# Notebook: redesigning a minibinder against the CdiA-CT RNase A domain-containing protein

The target is the bacterial CdiA-CT RNase A domain-containing protein from Streptomyces.

Target sequence: MRTRLRDDSSASSASSFKDLTSAQRFTQAALDDVDNADRIEKWIERVERRKQNNPGWDPNNSKIQPPIELSFNDVTGSTISGTDYAQNGDRAQASDTHKVRVVLRYRDGLNPPFTVVTSMPVN

Starting binder, 65 residues: MSIEYEKEGGKFVLYLDEDSPNTLTILYVYKKITFEALIDVNSPNFKEEVEKAEEEFVEVVKKLQ

A model of the two together, with the target as the first chain:
């Protein structure tokens, strides 16, 4: 039997929301959270300061790090680990998730000056 | 620094944290599914791990088509 768990330095997963309406609702809630909104504002300020101080630097692919997250009492979606899929194939079982992760990128010229790269349910 | 490109109807996004570039994040977004791989940039097999993740995500999506 072959396994990658102990010798691999990587982790992988595939995740999905139940539908687009809930995806939008959970994502918007994560962005609207008071602590997350403060992080986003401060990130934008840092990017704009760096842009002004470093003319050769392109801000338009900078991403907030770590990504925005918010936990919910409700199920946000499901995820399958790459390890479980490698071991079990199509019989791998999805796990319910209660968190969303939102990857934001800076986009000069927008108001607010960012876009959502993707949103995913996670554990 | 990030790289974005489309393949098999989905979009790959590869990026590092500019302040702490120890982990490459690979995202592949296909319809409602987001695939994610986190790869240690210091892995002795780094390039192979990146190529393998890319191939595995595309192979799963091809089965859905």
């Amino acid at each position: 039997m072959r396994t990658r768990l102990r010798d691999d330095s990587s982790a992988s997963s595939a995740s999905s929301f139940k539908d687009l309406t809930s995806a939008q609702r959970f994502t918007q809630a994560a962005l609207d959270d008071v602590d997350n909104a403060d992080r986003i504002e401060k990130w934008i300020e840092r990017v704009e300061r760096r842009k002004q101080n470093n003319p050769g630097w392109d801000p338009n692919n900078s991403k907030i790090q770590p990504p925005i997250e918010l936990s919910f009492n409700d199920v946000t979606g499901s995820t399958i680990s790459g390890t479980d899929y490698a071991q079990n194939g199509d019989r791998a079982q999805a796990s319910d998730t209660h968190k969303v992760r939102v990857v934001l990128r800076y986009r000069d010229g927008l108001n607010p000056p960012f876009t959502v790269v993707t949103s995913m349910p996670v554990n | 620094m990030s790289i974005e490109y489309e393949k098999e109807g989905g979009k790959f996004v590869l990026y590092l944290d500019e302040d702490s570039p120890n982990t490459l994040t690979i995202l592949y977004v296909y319809k409602k599914i987001t695939f994610e791989a986190l790869i240690d940039v210091n892995s002795p097999n780094f390039k192979e791990e990146v190529e393998k993740a890319e191939e595995e995500f595309v192979e799963v999506v091809k089965k859905l088509q």

Every structure and every binding outcome here is computed from models, not measured, so each should be read as a prediction.

## 1. Glu18Asp + Phe35Tyr + Lys52Arg

So, the Glu18Asp + Phe35Tyr + Lys52Arg variant versus the reference, here the starting design: the variant is predicted to bind weaker. In the reference, the binder's loop residue Glu18 forms a salt bridge with target Arg50, Phe35 on strand 4 rests against target Ala14, and Lys52 on helix 1 lies along target Arg4. The model gives no trustworthy placement for the variant, so its new contacts can't be read. Two swaps keep their charge; the third adds a polar hydroxyl to a ring beside Ala14, which may be unwelcome. The blame can't be divided among the three, and the starting design remains the reference.

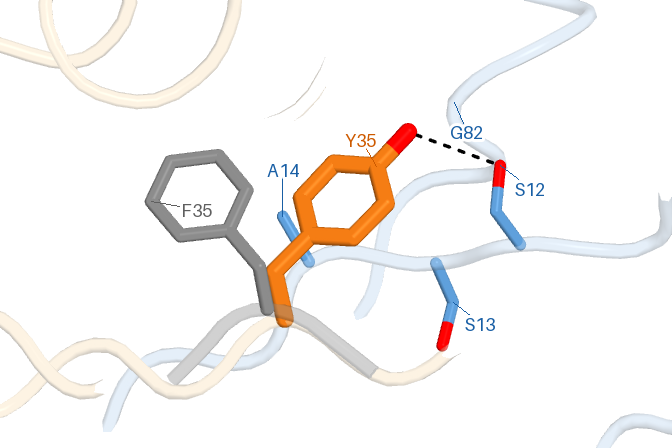
Close-up of Phe35Tyr near target Ser12, Ser13, Ala14 and Gly82, with the old side chain gray, the new one orange and the target's residues blue. In every panel, a dashed line is a polar contact in that particular model; the discussion ignores those that don't recur across predictions.

## 2. Glu4Gln + Phe35Leu + Glu36Asp

Assessed Glu4Gln + Phe35Leu + Glu36Asp; the binder is predicted to underperform the reference. Glu4 on strand 1 forms a salt bridge with target Arg105. Phe35 covers target Ala14. Glu36, its neighbor on strand 4, does three jobs: its backbone pairs with that of target Ser13, its acid bridges to target Arg101, and its side chain lies against target Met120. The variant's pose is too uncertain to show what replaces these. Neutral Gln cannot keep the charge pairing with Arg105, a likely cost, though the other two swaps may contribute. The reference is unchanged.

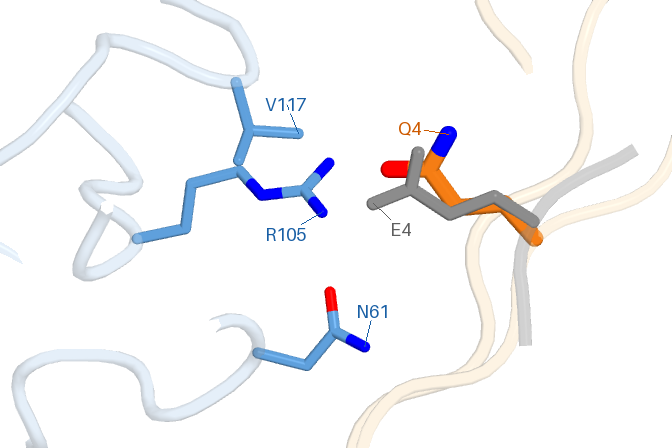
Close-up of Glu4Gln, laid onto the earlier design's pose, with target Asn61, Arg105 and Val117.

## 3. Leu27Tyr + Ala37His + Asp40Gln

With Leu27Tyr + Ala37His + Asp40Gln in place, the binder is predicted to associate with the target far less readily than the reference does. Leu27 on strand 3 sits against target Val103, and Ala37 on strand 4 against target Ser12. Asp40, further along strand 4, only just reaches target Ser9. No reliable pose emerges for the variant. Both Tyr and His are much larger than the residues they replace, so crowding is a reasonable suspicion, but the three swaps are not separated. The starting design stays in place.

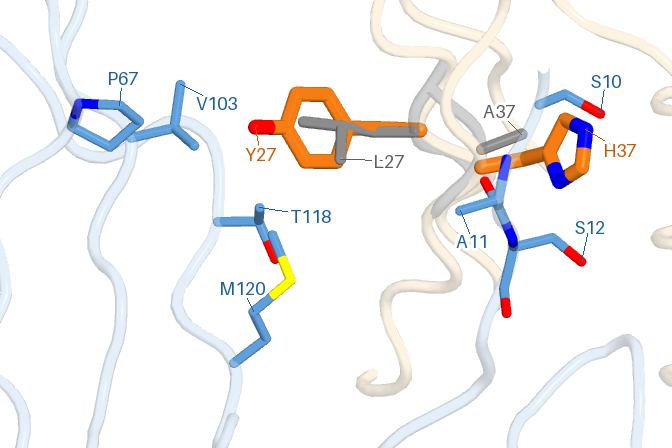
Close-up of Leu27Tyr and Ala37His, laid onto the earlier design's pose, with target Ser10, Ala11, Ser12, Pro67, Val103, Thr118 and Met120.

## 4. Leu38Ser

So, the Leu38Ser variant versus the reference: the two are predicted to bind about the same. Leu38 is on strand 4, where its backbone pairs with that of target Ala11. Ser38 keeps that pairing, which probably explains the small effect: a backbone hydrogen bond does not depend directly on the side chain. Elsewhere, the binder's Lys32 loses a hydrogen bond from its side chain to the backbone of target Lys18, with no clear penalty. A tie does not displace the reference, so Leu38 stays.

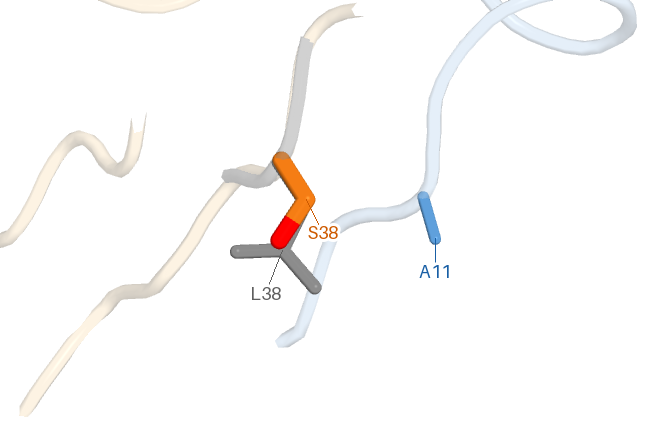
Close-up of Leu38Ser with target Ala11.

## 5. Lys32Asp + Thr34Ile + Glu49Lys

Assessed Lys32Asp + Thr34Ile + Glu49Lys; the binder is predicted to outperform the reference by a wide margin. Loop residue Lys32 gives up its hydrogen bond to the backbone of target Lys18, and Asp32 has only slight contact with target Ser15 and Ser16. On strand 4, Ile34 keeps the backbone pairing with target Ser15 and the contact with target Met120, but loses Thr34's hydrogen bond to target Thr118. On helix 1, Glu49's hydrogen bond to target Ser9 goes, and Lys49 touches nothing steadily.

The binder also shifts, bringing its Ile3 against target Asn61, Lys63 and Arg105, while Ser2 and Tyr15 let go of Lys63. Ile is greasier than Thr, which may suit Met120, but no single swap can claim the gain. All three are carried forward in the new reference.

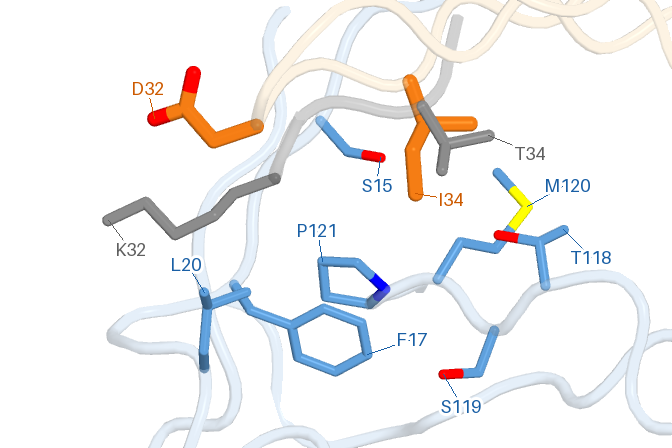
Close-up of Thr34Ile and Lys32Asp with target Ser15, Phe17, Leu20, Thr118, Ser119, Met120 and Pro121.

## 6. Glu4Tyr + Asp17Phe + Ile33Lys

With Glu4Tyr + Asp17Phe + Ile33Lys in place, the binder is predicted to associate far less readily than the reference. Glu4 both bridges to target Arg105 and lies against it. Asp17, in a loop, rests on target Pro67, and Ile33 at the start of strand 4 sits at the margin of target Ala14, Ser15 and Ser16. The variant's pose can't be trusted. Tyr has no negative charge to offer Arg105, which plausibly hurts, but two other swaps change at once. The reference from design 5 holds.

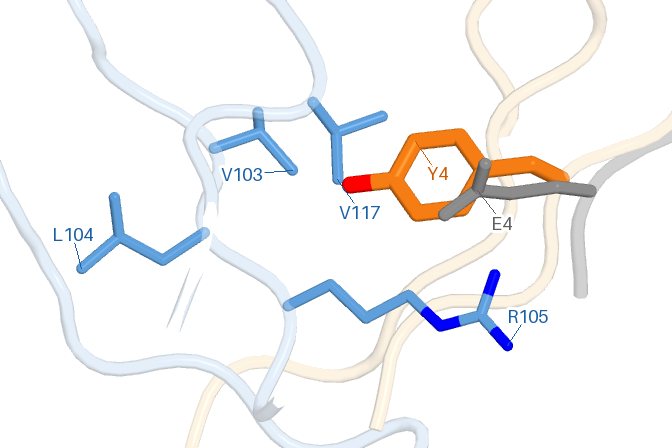
Close-up of Glu4Tyr, laid onto the earlier design's pose, with target Val103, Leu104, Arg105 and Val117.

## 7. Tyr15Thr

So, the Tyr15Thr variant versus the reference: the variant is predicted to bind much weaker. Tyr15, on strand 2, lies over target Gln65 and Val103 and makes a hydrogen bond to target Arg101. The model finds no dependable pose once it is replaced. This is the only swap, so the predicted loss belongs to position 15. Thr is far smaller and has no aromatic ring, so it probably leaves much of that surface uncovered. Tyr15 stays in the reference.

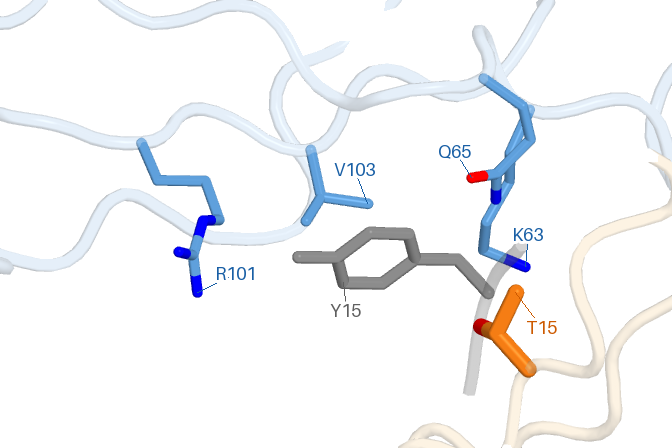
Close-up of Tyr15Thr with target Lys63, Gln65, Arg101 and Val103.

## 8. Lys11Ile + Leu16Val + Phe35Trp

Assessed Lys11Ile + Leu16Val + Phe35Trp; the binder is predicted to underperform the reference by a large margin. Lys11 on strand 2 has only a marginal contact with target Val117. Leu16, in the loop that follows, pairs through its backbone with target Lys63 and Gln65 and sets its side chain against Lys63 and Ile64. Phe35 rests on target Ala14. The variant has no settled pose. Trp is bulkier than Phe and may not fit beside Ala14, but this set doesn't isolate it. Nothing is carried forward.

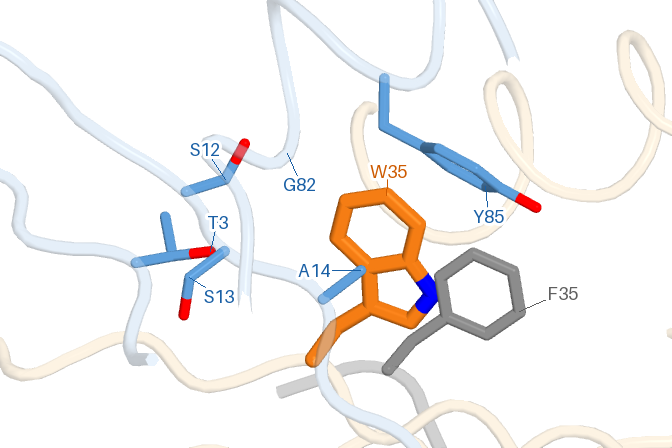
Close-up of Phe35Trp with target Thr3, Ser12, Ser13, Ala14, Gly82 and Tyr85.

## 9. Leu16Ile + Glu36Arg + Leu38Ala

With Leu16Ile + Glu36Arg + Leu38Ala in place, the binder is predicted to associate far less readily than the reference. Leu16 holds target Lys63, Ile64 and Gln65 as before. Glu36 pairs with target Ser13 through its backbone, hydrogen-bonds to it as well, bridges to target Arg101 and covers Met120. Leu38 pairs with target Ala11 and rests against it. The variant's contacts can't be read with confidence. Arg36 would set a positive charge near positive Arg101, a likely source of repulsion, though the set leaves this unproven. The reference is kept.

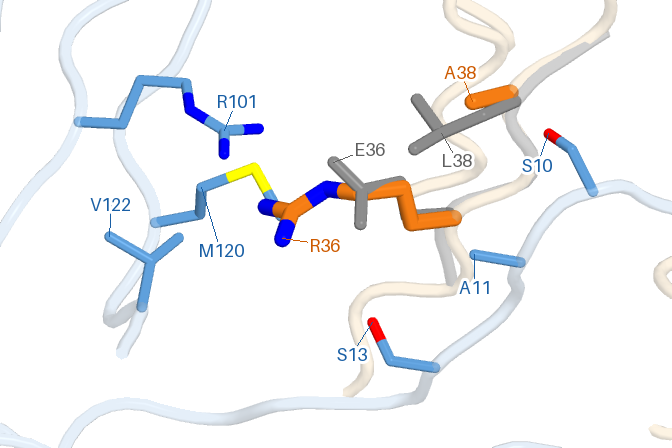
Close-up of Glu36Arg and Leu38Ala, laid onto the earlier design's pose, with target Ser10, Ala11, Ser13, Arg101, Met120 and Val122.

## 10. Ile3Ser + Leu27Val + Ile33Asp

So, the Ile3Ser + Leu27Val + Ile33Asp variant versus the reference: the variant is predicted to bind weaker. On strand 1, Ile3 lies against target Asn61, Lys63 and Arg105; Ser3 keeps only Lys63 that way, and gains a hydrogen bond to Arg105. Val27 still reaches target Met120, as Leu27 does. Asp33 stays marginal, near target Ser15 and Ser16. Nearby, the binder's Ile34 gains contact with target Phe17 while Glu36 loses Met120. Ser's smaller, polar side chain may offer too little greasy cover, but the three swaps can't be told apart. The reference keeps all three old residues.

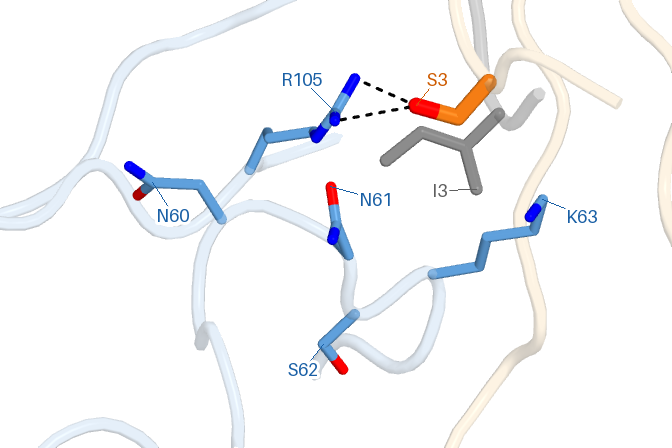
Close-up of Ile3Ser with target Asn60, Asn61, Ser62, Lys63 and Arg105.

## 11. Leu38Ser

Assessed Leu38Ser again, now on the reference from design 5; the binder is predicted to underperform it by a large margin. Ser38 keeps the backbone pairing with target Ala11 but loses Leu38's side-chain contact there. The binder shifts: its Ala37 settles against target Ser12, while Ile3 loses Asn61, Lys63 and Arg105. Ser's smaller side chain explains the local loss, and the wider one at Ile3 may matter more. The same swap is nearly neutral in design 4, so its effect seems to depend on the background. Leu38 stays.

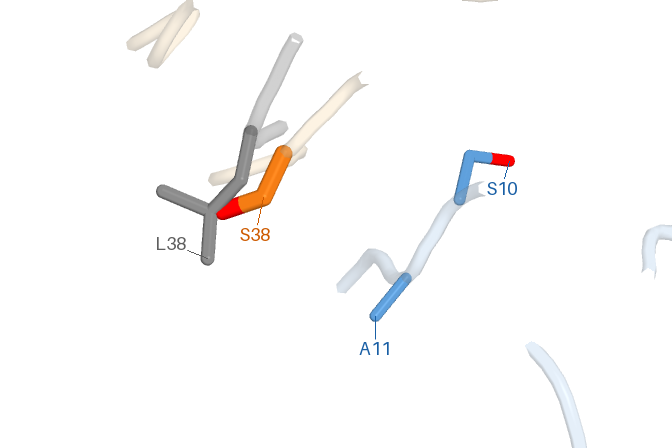
Close-up of Leu38Ser with target Ser10 and Ala11.

## 12. Leu16Ile

With Leu16Ile in place, the binder is predicted to associate about as readily as the reference. Ile16 keeps everything Leu16 has: backbone pairing with target Lys63 and Gln65, and side-chain contact with Lys63 and Ile64. The two residues are equally greasy and the same size, which fits the tie. Around them, the binder's Glu18 trades target Ile64 for Pro67, and Lys52 gains a salt bridge with target Asp8. Neither change brings a clear predicted benefit, and Leu16 remains in the reference.

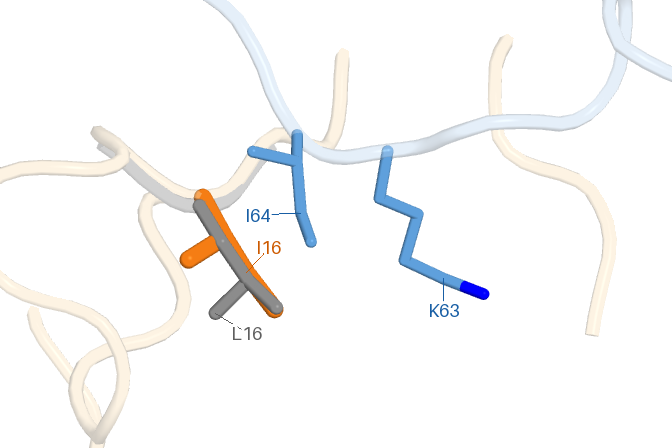
Close-up of Leu16Ile with target Lys63 and Ile64.

## 13. Ala53Thr

So, the Ala53Thr variant versus the reference: the variant is predicted to bind tighter. Position 53 is on helix 1, and neither Ala nor Thr makes a steady contact with the target. The gain belongs to this swap, since nothing else changes, but the contacts don't explain it. Ala53Thr joins the reference, alongside Lys32Asp, Thr34Ile and Glu49Lys.

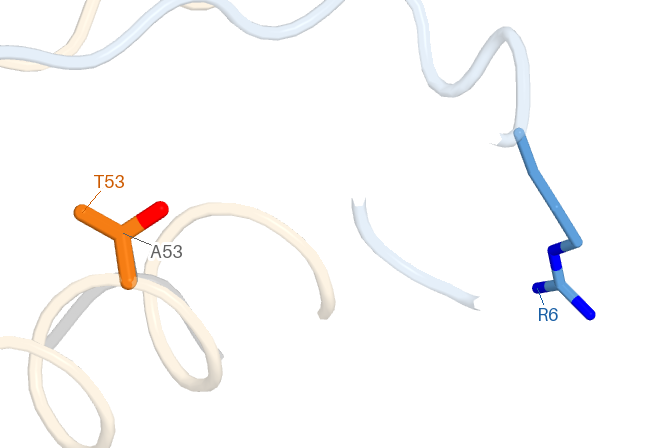
Close-up of Ala53Thr with target Arg6.

## 14. Leu27Lys + Glu36Lys + Phe57Tyr

Assessed Leu27Lys + Glu36Lys + Phe57Tyr; the binder is predicted to underperform the reference by a large margin. Leu27 on strand 3 sits against target Met120. Glu36 again bridges to target Arg101, holds Ser13 and covers Met120. Phe57 on helix 1 only grazes target Ser12. The variant yields no reliable pose. Lys36 would replace an attraction to Arg101 with a like charge, a probable problem, but the set also puts a charge at position 27. The reference is unchanged.

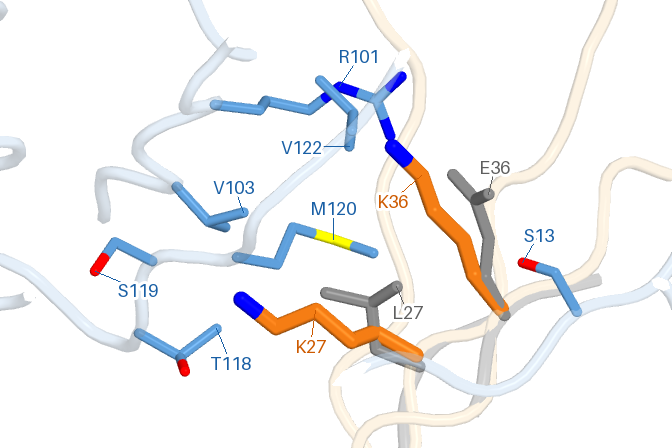
Close-up of Glu36Lys and Leu27Lys, laid onto the earlier design's pose, with target Ser13, Arg101, Val103, Thr118, Ser119, Met120 and Val122.

## 15. Ile3Leu + Tyr15Trp + Glu18Val

With Ile3Leu + Tyr15Trp + Glu18Val in place, the binder is predicted to associate far less readily than the reference. Ile3 lies against target Lys63 and Arg105, and its backbone hydrogen-bonds to Arg105. Tyr15 covers target Gln65 and Val103 and hydrogen-bonds to Arg101. Glu18 now bridges to target Arg46, pairs with Gln65 through its backbone and touches Ile64, Gln65 and Pro66. The variant's pose is unresolved. Val has no charge for Arg46, one likely loss among three swaps that can't be separated. All three old residues stay.

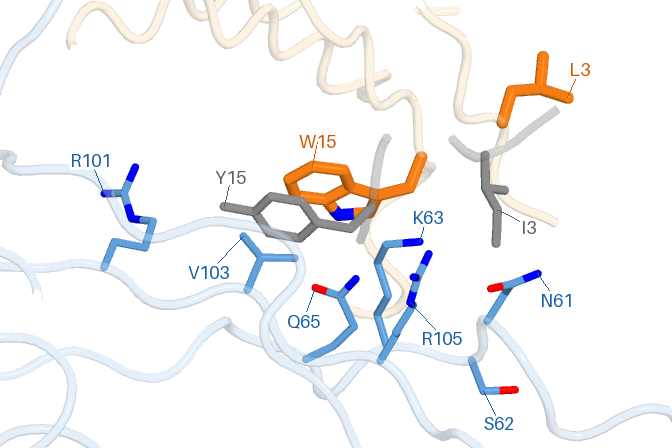
Close-up of Tyr15Trp and Ile3Leu with target Asn61, Ser62, Lys63, Gln65, Arg101, Val103 and Arg105.

## 16. Leu38Ser

So, the Leu38Ser variant versus the reference, which now carries Ala53Thr: the two are predicted to bind about the same. In this reference Leu38 meets target Ala11 only through backbone pairing, and Ser38 keeps it. With no side-chain contact to lose, a small effect is reasonable. The binder's Leu16 gains contact with target Lys63, while Glu36 loses a hydrogen bond to target Ser13. Leu38 remains in the reference.

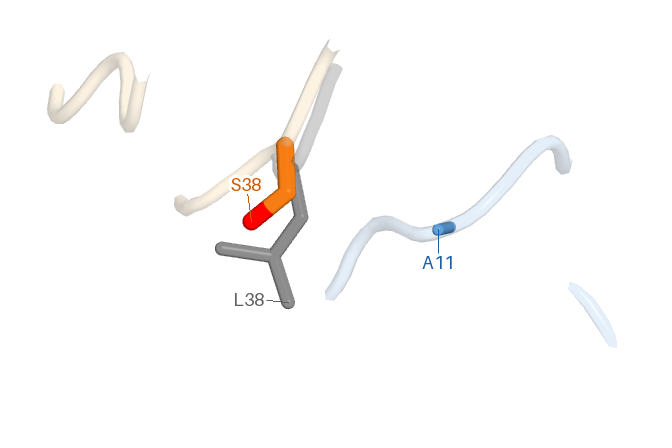
Close-up of Leu38Ser with target Ala11.

## 17. Asp32Tyr

Assessed Asp32Tyr; the binder is predicted to underperform the reference by a large margin. Asp32, in the loop before strand 4, has only slight contact with target Ser15, Ser16 and Phe17. Tyr32 does far more locally: its backbone pairs with that of Phe17, and it lies against target Phe17, Asp19 and Leu20. But the binder shifts, and Ile3 loses target Lys63 and Arg105 while Glu4 loses Val117. Ser2 and Tyr15 pick up Lys63. The bulky ring's local gain may come at the expense of the strand 1 contacts. Asp32 stays.

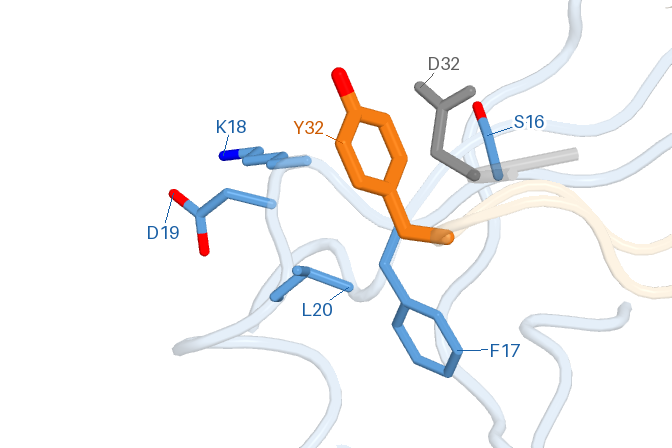
Close-up of Asp32Tyr with target Ser16, Phe17, Lys18, Asp19 and Leu20.

## 18. Asp17Pro + Ile33Lys + Glu36Val

With Asp17Pro + Ile33Lys + Glu36Val in place, the binder is predicted to associate far less readily than the reference. Asp17 rests on target Pro67, Ile33 lies at the margin of target Ala14 and Ser15, and Glu36 holds Ser13, Arg101 and Met120. The variant's pose is not dependable. Val36 is neutral and can't bridge to Arg101, which probably costs binding, but the share due to each swap is unknown. None is carried forward.

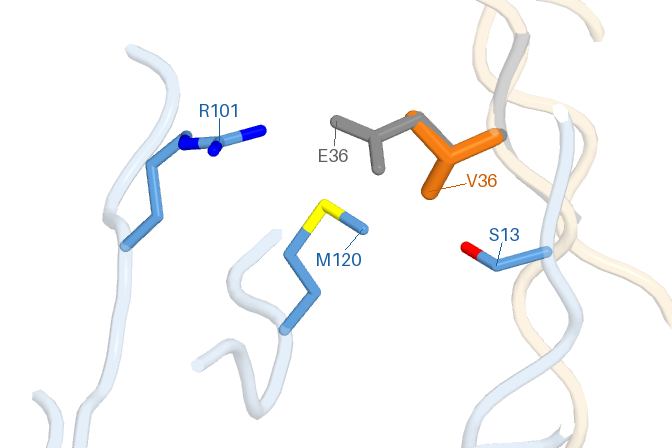
Close-up of Glu36Val, laid onto the earlier design's pose, with target Ser13, Arg101 and Met120.

## 19. Leu16Ile + Asp17Pro + Leu38Ser

So, the Leu16Ile + Asp17Pro + Leu38Ser variant versus the reference: the variant is predicted to bind tighter. Ile16 keeps its backbone pairing with target Lys63 and Gln65, while its side chain sits against Lys63 instead of Ile64. Pro17 leaves target Pro67 and only skims Gln65. Ser38 loses the backbone pairing with target Ala11 and ends up merely near Ser10. Glu36 drops a hydrogen bond to Ser13 but keeps its other holds. The listed contacts thin out, so they don't explain the gain, and the credit can't be divided. All three swaps enter the reference.

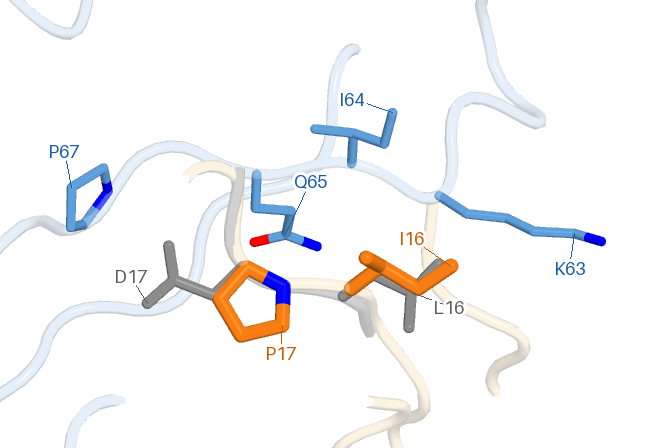
Close-up of Leu16Ile and Asp17Pro with target Lys63, Ile64, Gln65 and Pro67.

## The best design

Design 19 is the best overall, and is predicted to bind far better than the starting design. It carries Leu16Ile, Asp17Pro, Lys32Asp, Thr34Ile, Leu38Ser, Glu49Lys and Ala53Thr.

Final binder sequence: MSIEYEKEGGKFVLYIPEDSPNTLTILYVYKDIIFEASIDVNSPNFKEKVEKTEEEFVEVVKKLQ

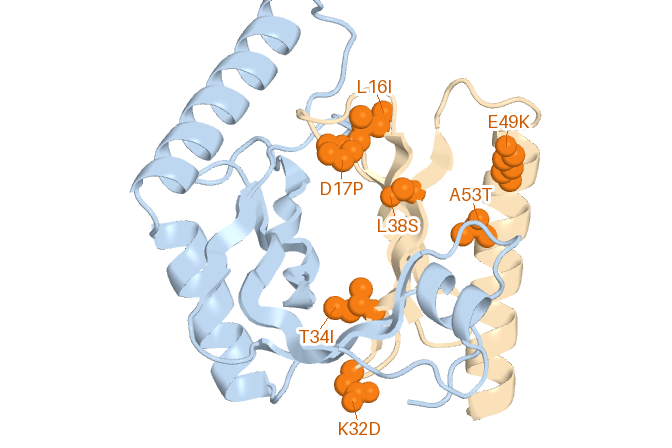
The whole final complex, with the target pale blue, the binder pale orange and the side chains that differ from the start shown as orange spheres.

## What this target wants from a binder

The predictions favor acids facing the target's arginines. In the final model, the binder's Glu4 meets Arg105, Glu18 meets Arg46 and Glu36 meets Arg101. Every set that alters one of these is predicted to be worse, including the two that only shorten Glu to Asp, though none tests the position alone. Basic or neutral replacements look like poor bets at position 36.

They also favor an aromatic ring at position 15, over target Gln65 and Val103. Tyr15Thr alone brings a large predicted loss, and Trp fares no better within a set. Phe35, against Ala14, looks worth keeping too: Tyr, Leu and Trp all appear in losing sets. Greasy side chains suit positions 27 and 34, near Met120, and position 13, against Val117, which is never varied. Ile3 seems useful but is not tested alone.

Some positions are more forgiving. Position 16 accepts Leu or Ile while its backbone holds Lys63 and Gln65. Leu38Ser ranges from neutral to much worse by itself, yet belongs to the best design, so it should be judged in context. Pro17 appears in both a losing set and the winning one. At position 32, the predictions favor Asp over Tyr, even though Tyr makes more local contacts.

That is the broader lesson: extra contacts at one spot don't guarantee a better predicted binder, and Ala53Thr shows that a predicted gain can come without any steady contact at all.